# Shaping a nanobody against the phosphocarrier protein HPr

A methionine sits in a helix of HPr from Planctomycetaceae, right beside a loop histidine, offering a flexible, nonpolar side chain to a partner. Here that partner is a 116-residue nanobody.

Target: MTESSRAERTVTVTMPHGLHMVPCSEIAKYVRDFSGEVRIRRDDVSADAHSVFDLLQLQAEQGSLLVLEASGEGAESIVDGLARLFEAEFHVER

Starting nanobody: QVQLVESGGGLVQPGGRLRLSCAASGFTNDDYVPQWYRQSPGTERELVAAIFERGKVQDYGDSVKGRFTISRDNAKTTVYLEMNSLKPEDTATYYCSANQVIDSYWGRGTQVTVSS

The structures are computed rather than measured, and every verdict on binding is a prediction drawn from the modeled interface. Numbering runs sequentially along each chain, not by antibody convention. Each candidate changes the working design, the best nanobody so far, which is retained unless the candidate beats it.

## 1. Positions 52 and 58

With phenylalanine 52 to asparagine and glutamine 58 to alanine, predicted binding declines sharply, and no reliable pose emerges. In CDR2, Phe52 lies against the target's Met21, Val52, Phe53 and Leu56, while Gln58 has no steady partner. A small amide probably covers that hydrophobic patch poorly, though the changes are not separated.

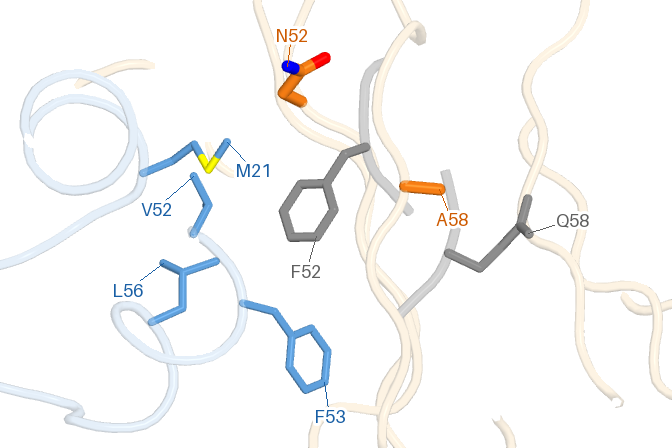
Phenylalanine 52 to asparagine and glutamine 58 to alanine near target Met21, Val52, Phe53 and Leu56, with old side chains gray, new ones orange and the target blue. Throughout, dashed lines are the polar contacts of just the one model drawn; only those that persist from model to model count as bonds in the text.

## 2. Positions 59 and 102

Between the working design and a candidate with aspartate 59 to glycine and isoleucine 102 to aspartate, the better predicted binder is the working design. Asp59 in CDR2 rests on the target's Phe53, and Ile102 in CDR3 on its His17, His20 and Arg94. Both changes reduce packing surface, and the candidate's placement is uncertain.

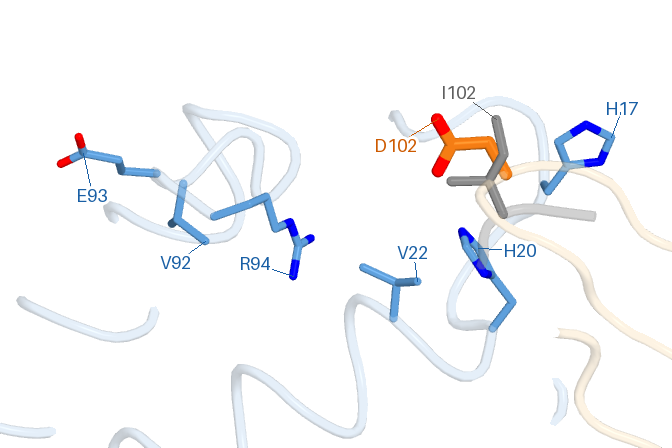
Isoleucine 102 to aspartate near target His17, His20 and Arg94.

## 3. Positions 59 and 103

The modeled outcome of aspartate 59 to threonine with aspartate 103 to asparagine is a large loss, with no dependable pose. Asp103 in CDR3 forms a salt bridge with the target's Arg94, which neutral asparagine cannot keep. That may matter, as may the new branched side chain beside Phe53.

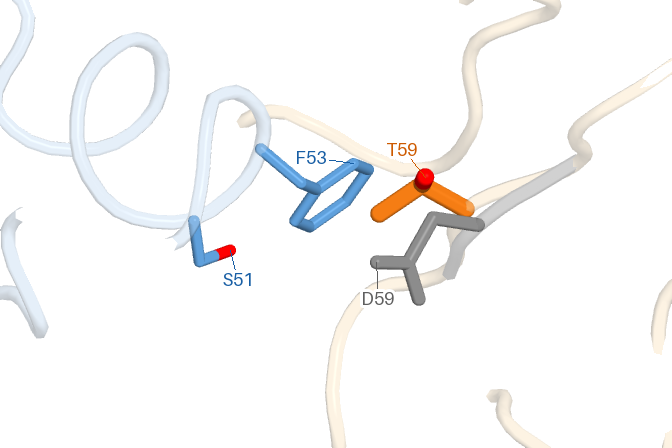
Aspartate 59 to threonine, overlaid on the earlier pose, near target Ser51 and Phe53.

## 4. Positions 102 and 104

The model suggests that isoleucine 102 to arginine with serine 104 to glutamate strongly hinders recognition. Ser104 has no consistent contact to lose, whereas Arg102 would bring positive charge toward the target's Arg94. Repulsion is plausible, but there is no trustworthy pose to check.

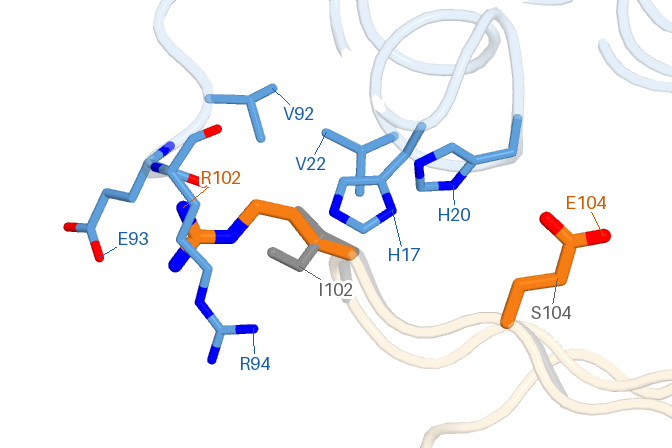
Isoleucine 102 to arginine and serine 104 to glutamate, overlaid on the earlier pose, near target His17, His20 and Arg94.

## 5. Position 102

When isoleucine 102 to aspartate is introduced alone, predicted binding falls steeply and the pose becomes uncertain. One might expect a carboxylate to suit the target's Arg94, but in this version of the loop it apparently cannot replace isoleucine's packing against that arginine and the two histidines.

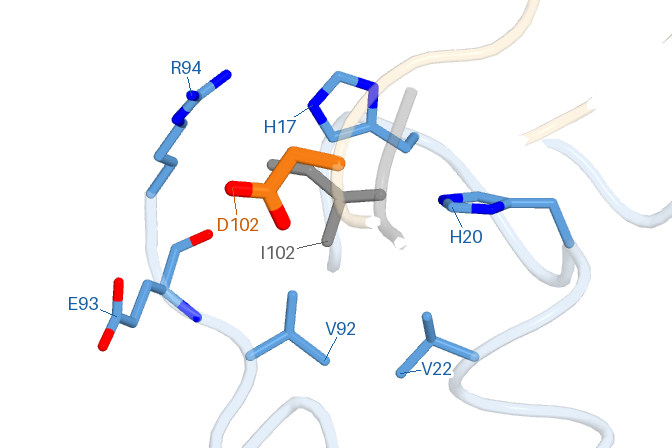
Isoleucine 102 to aspartate, overlaid on the earlier pose, near target His17, His20 and Arg94.

## 6. Positions 58 and 59

Of the working design and a candidate with glutamine 58 to alanine and aspartate 59 to glycine, the better predicted binder is the candidate, so both changes carry forward. Ala58 grazes the target's Met21 and Phe53, and Gly59 only brushes Phe53. The binder's Gln35 and Ala50 now reach Met21, and its Asn99 reaches His20.

The framework gives up Tyr37's contact with target Gln59, Glu44's salt bridge to Arg42 and Leu47's backbone hydrogen bond to Gln57. Trimming CDR2 may let the nanobody settle around the methionine. Each change appeared earlier in a losing pair, so the accompanying change matters.

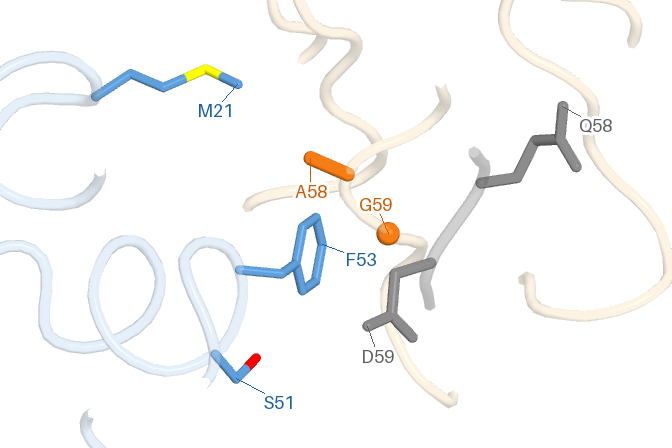
Aspartate 59 to glycine and glutamine 58 to alanine near target Met21, Ser51 and Phe53.

## 7. Positions 59 and 99

For glycine 59 to aspartate with asparagine 99 to aspartate, the computed outcome is a loss. Asp59 regains the target's Phe53, and the Glu44 salt bridge returns. In CDR3, Asp99 keeps the hydrogen bond to the target's Met21 backbone and packs against Met21 instead of His20. The binder's Gln35 and Ala50 both leave Met21, suggesting that enclosing it matters more than the recovered salt bridge.

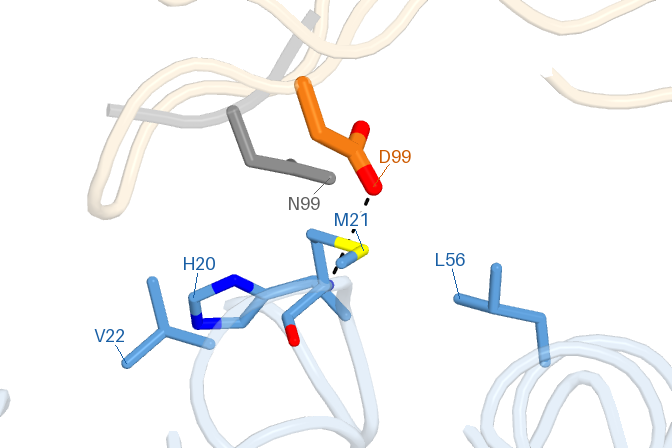
Asparagine 99 to aspartate near target His20, Met21 and Val22.

## 8. Position 33

The model suggests that valine 33 to leucine greatly enhances recognition, and this becomes the working design. In CDR1, valine touches only the target's Met21; leucine reaches Val22 as well, and the binder's Asn99 adds packing on Met21. This single change earns the credit, probably by filling nonpolar space along the helix.

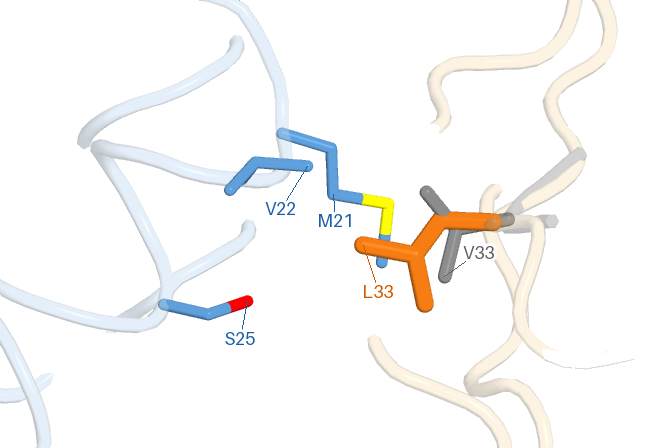
Valine 33 to leucine near target Met21, Val22 and Ser25.

## 9. Positions 33 and 99

With leucine 33 to phenylalanine and asparagine 99 to histidine, predicted binding drops heavily. Phe33 still meets the target's Met21 and Val22. His99 keeps His20 and the backbone hydrogen bond, but stops packing on Met21. The binder's Gln35 and Ala50 also lose Met21, and Gln35 loses Leu56. The two rings may hold the surfaces apart, despite a new backbone hydrogen bond from Ile102 to target His17.

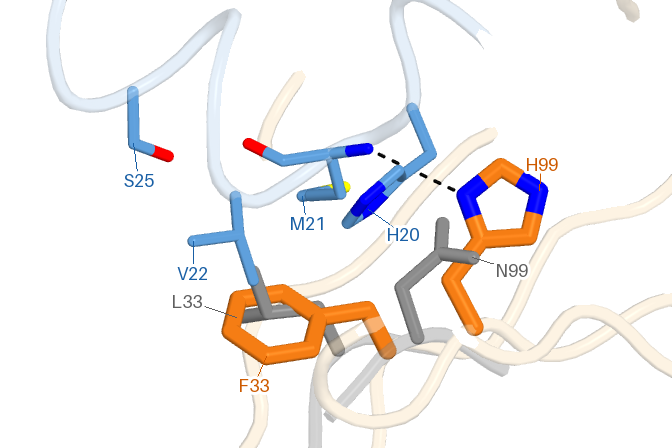
Asparagine 99 to histidine and leucine 33 to phenylalanine near target His20, Met21 and Val22.

## 10. Positions 52 and 101

Against a candidate with phenylalanine 52 to valine and valine 101 to isoleucine, the working design is by far the better predicted binder. The new valine still touches the target's Met21 and Val52, while CDR3 residue 101 trades packing on Val92 for glancing contact with His20 and Val22. Asn99 gains a hydrogen bond to His20, but Leu33 loses target Val22, Gln35 loses Leu56 and Ala50 loses Met21. The hydrophobic center seems to loosen.

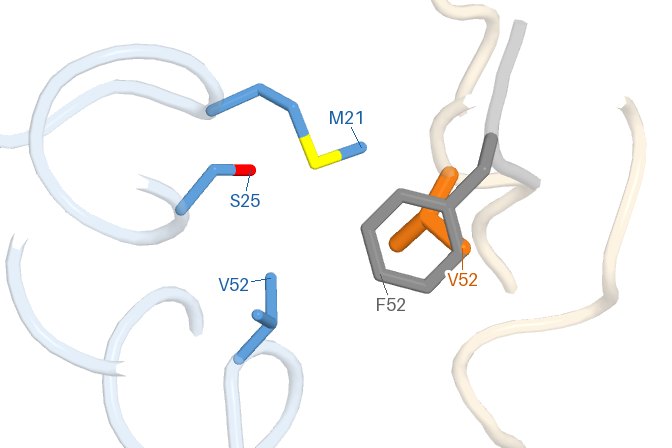
Phenylalanine 52 to valine near target Met21, Ser25 and Val52.

## 11. Positions 50 and 103

The predicted outcome of alanine 50 to isoleucine with aspartate 103 to glycine is a severe loss, without a settled pose. Ala50 in CDR2 sits against the target's Met21 and Phe53, where isoleucine may not fit. Asp103 by now only skims His17 and His20, although glycine could also unsettle its loop.

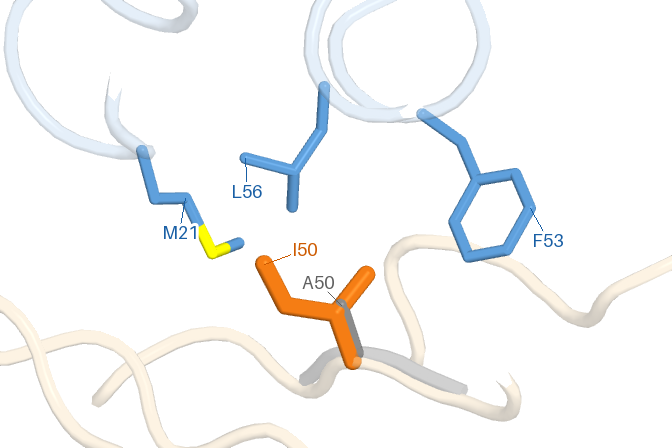
Alanine 50 to isoleucine, overlaid on the earlier pose, near target Met21, Phe53 and Leu56.

## 12. Positions 58 and 59

The model suggests that alanine 58 to isoleucine with glycine 59 to tyrosine greatly hinders recognition, and it finds no convincing pose. Both small residues lightly touch the target's Phe53. That looks like an invitation to add bulk, but it may instead be clearance the nanobody needs.

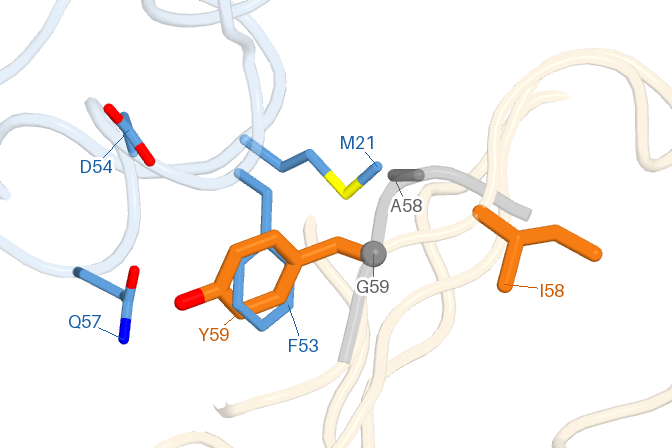
Glycine 59 to tyrosine and alanine 58 to isoleucine, overlaid on the earlier pose, near target Met21, Phe53 and Gln57.

## 13. Positions 59 and 101

When glycine 59 to lysine and valine 101 to proline are introduced, predicted binding declines sharply and placement is unresolved. Lysine puts a long, charged chain beside the target's Phe53, while proline constrains CDR3 where valine met target Val92. Either could be responsible.

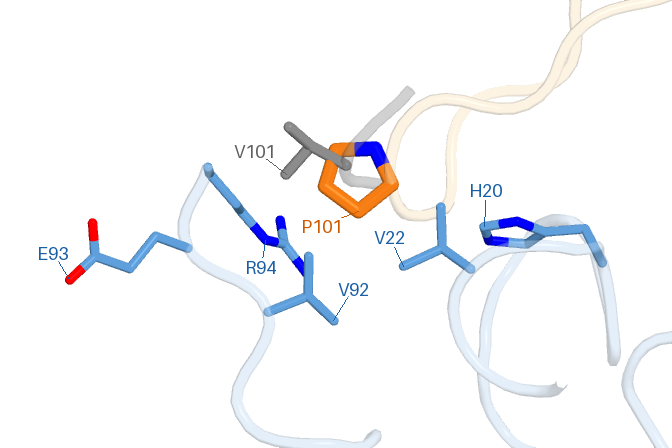
Valine 101 to proline, overlaid on the earlier pose, near target His20, Val22 and Val92.

## 14. Positions 33 and 104

Between the working design and a candidate with leucine 33 to methionine and serine 104 to glutamine, the prediction strongly favors the working design. Leu33 covers the target's Met21 and Val22, and Ser104 now rests on His17. Longer, more flexible replacements may fit less neatly, but the pose is too uncertain to say.

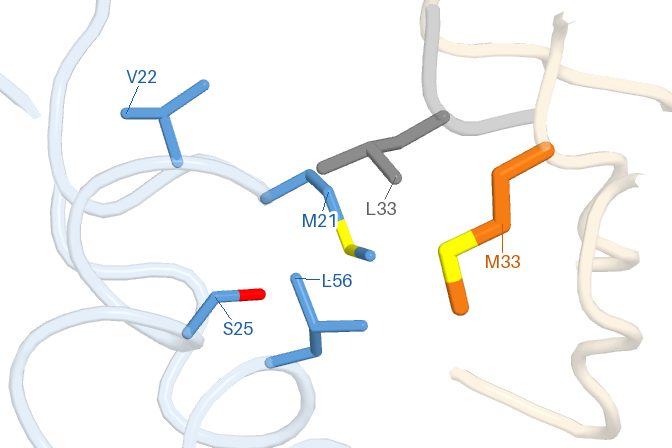
Leucine 33 to methionine near target Met21, Val22 and Leu56.

## 15. Positions 50 and 99

The computed outcome of alanine 50 to serine with asparagine 99 to phenylalanine is a large loss, with no reliable pose. Serine brings a hydroxyl to the target's nonpolar Met21 and Phe53. Phenylalanine replaces a compact residue that packs on His20 and Met21 and hydrogen bonds to the latter's backbone. Both look like mismatches.

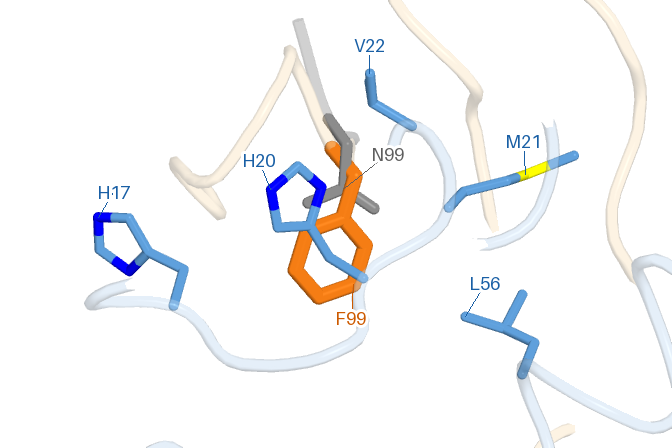
Asparagine 99 to phenylalanine, overlaid on the earlier pose, near target His20, Met21 and Val22.

## 16. Position 35

The model suggests that glutamine 35 to histidine badly hinders recognition, leaving the pose in doubt. Gln35 in CDR1 packs against the target's Met21 and Leu56. This lone change suggests that a rigid ring cannot follow the path of the slimmer, flexible glutamine.

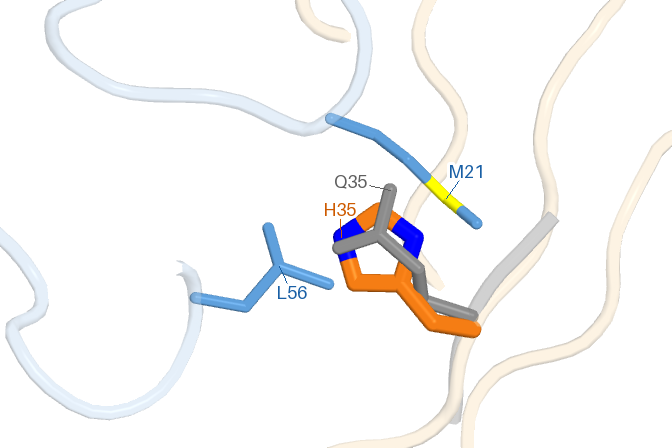
Glutamine 35 to histidine near target Met21 and Leu56.

## 17. Positions 101 and 102

With valine 101 to glycine and isoleucine 102 to aspartate, predicted binding improves, and both changes are kept. Gly101 gives up the target's Val92 and just brushes His20 and Val22. Residue 102 leaves Val92 and Arg94 to pack against His91 and hydrogen bond with it. The same aspartate fared poorly earlier; glycine may free the loop to position it, though the intervening CDR1 and CDR2 changes could also contribute.

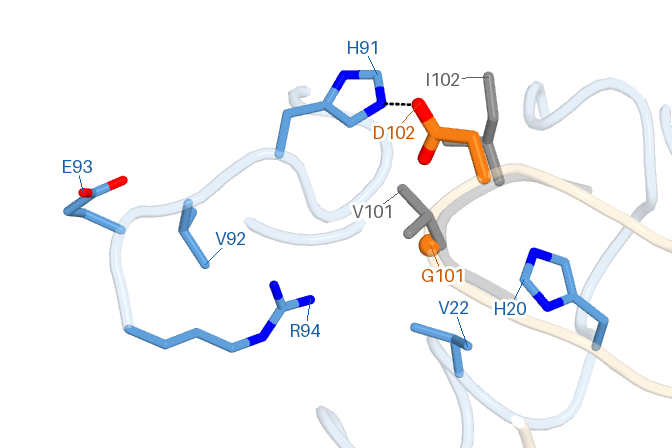
Isoleucine 102 to aspartate and valine 101 to glycine near target His20, His91, Val92 and Arg94.

## What this target favors

The best design carries Leu33, Ala58, Gly59, Gly101 and Asp102. It is predicted to bind far better than the start, with a confidently modeled interface.

Final nanobody: QVQLVESGGGLVQPGGRLRLSCAASGFTNDDYLPQWYRQSPGTERELVAAIFERGKVAGYGDSVKGRFTISRDNAKTTVYLEMNSLKPEDTATYYCSANQGDDSYWGRGTQVTVSS

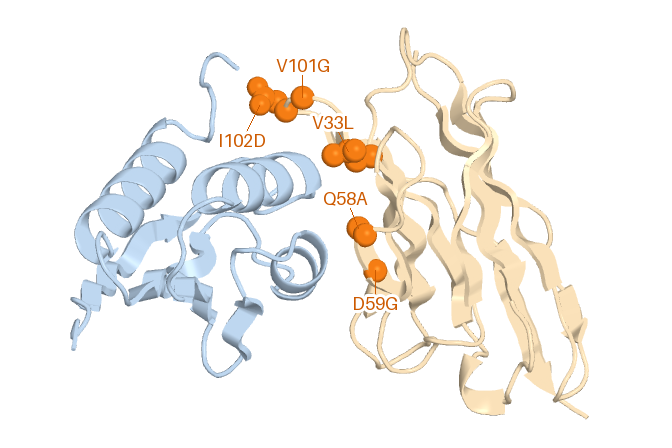
The final complex, with the target pale blue, the binder pale orange and side chains that differ from the start as orange spheres.

The predictions favor enclosing the target's Met21 with a leucine at binder position 33, a flexible glutamine at 35, a small alanine at 50, an aromatic phenylalanine at 52 and a compact, hydrogen-bonding asparagine at 99. Alongside, framework Leu47 covers the target's Phe53, Leu56 and Gln57, and Arg45 makes a backbone hydrogen bond with its Gln59. Near Phe53, the binder does best with minimal side chains at 58 and 59. In CDR3, Ser104 meets the target's His17, and Asp102 suits His91 when accompanied by Gly101.

The predictions discourage rings at 33, 35 and 99, bulk at 50, 58 and 59, and shrinking Phe52. Of these warnings, only histidine at 35 was tested alone; the rest are inferred from paired changes.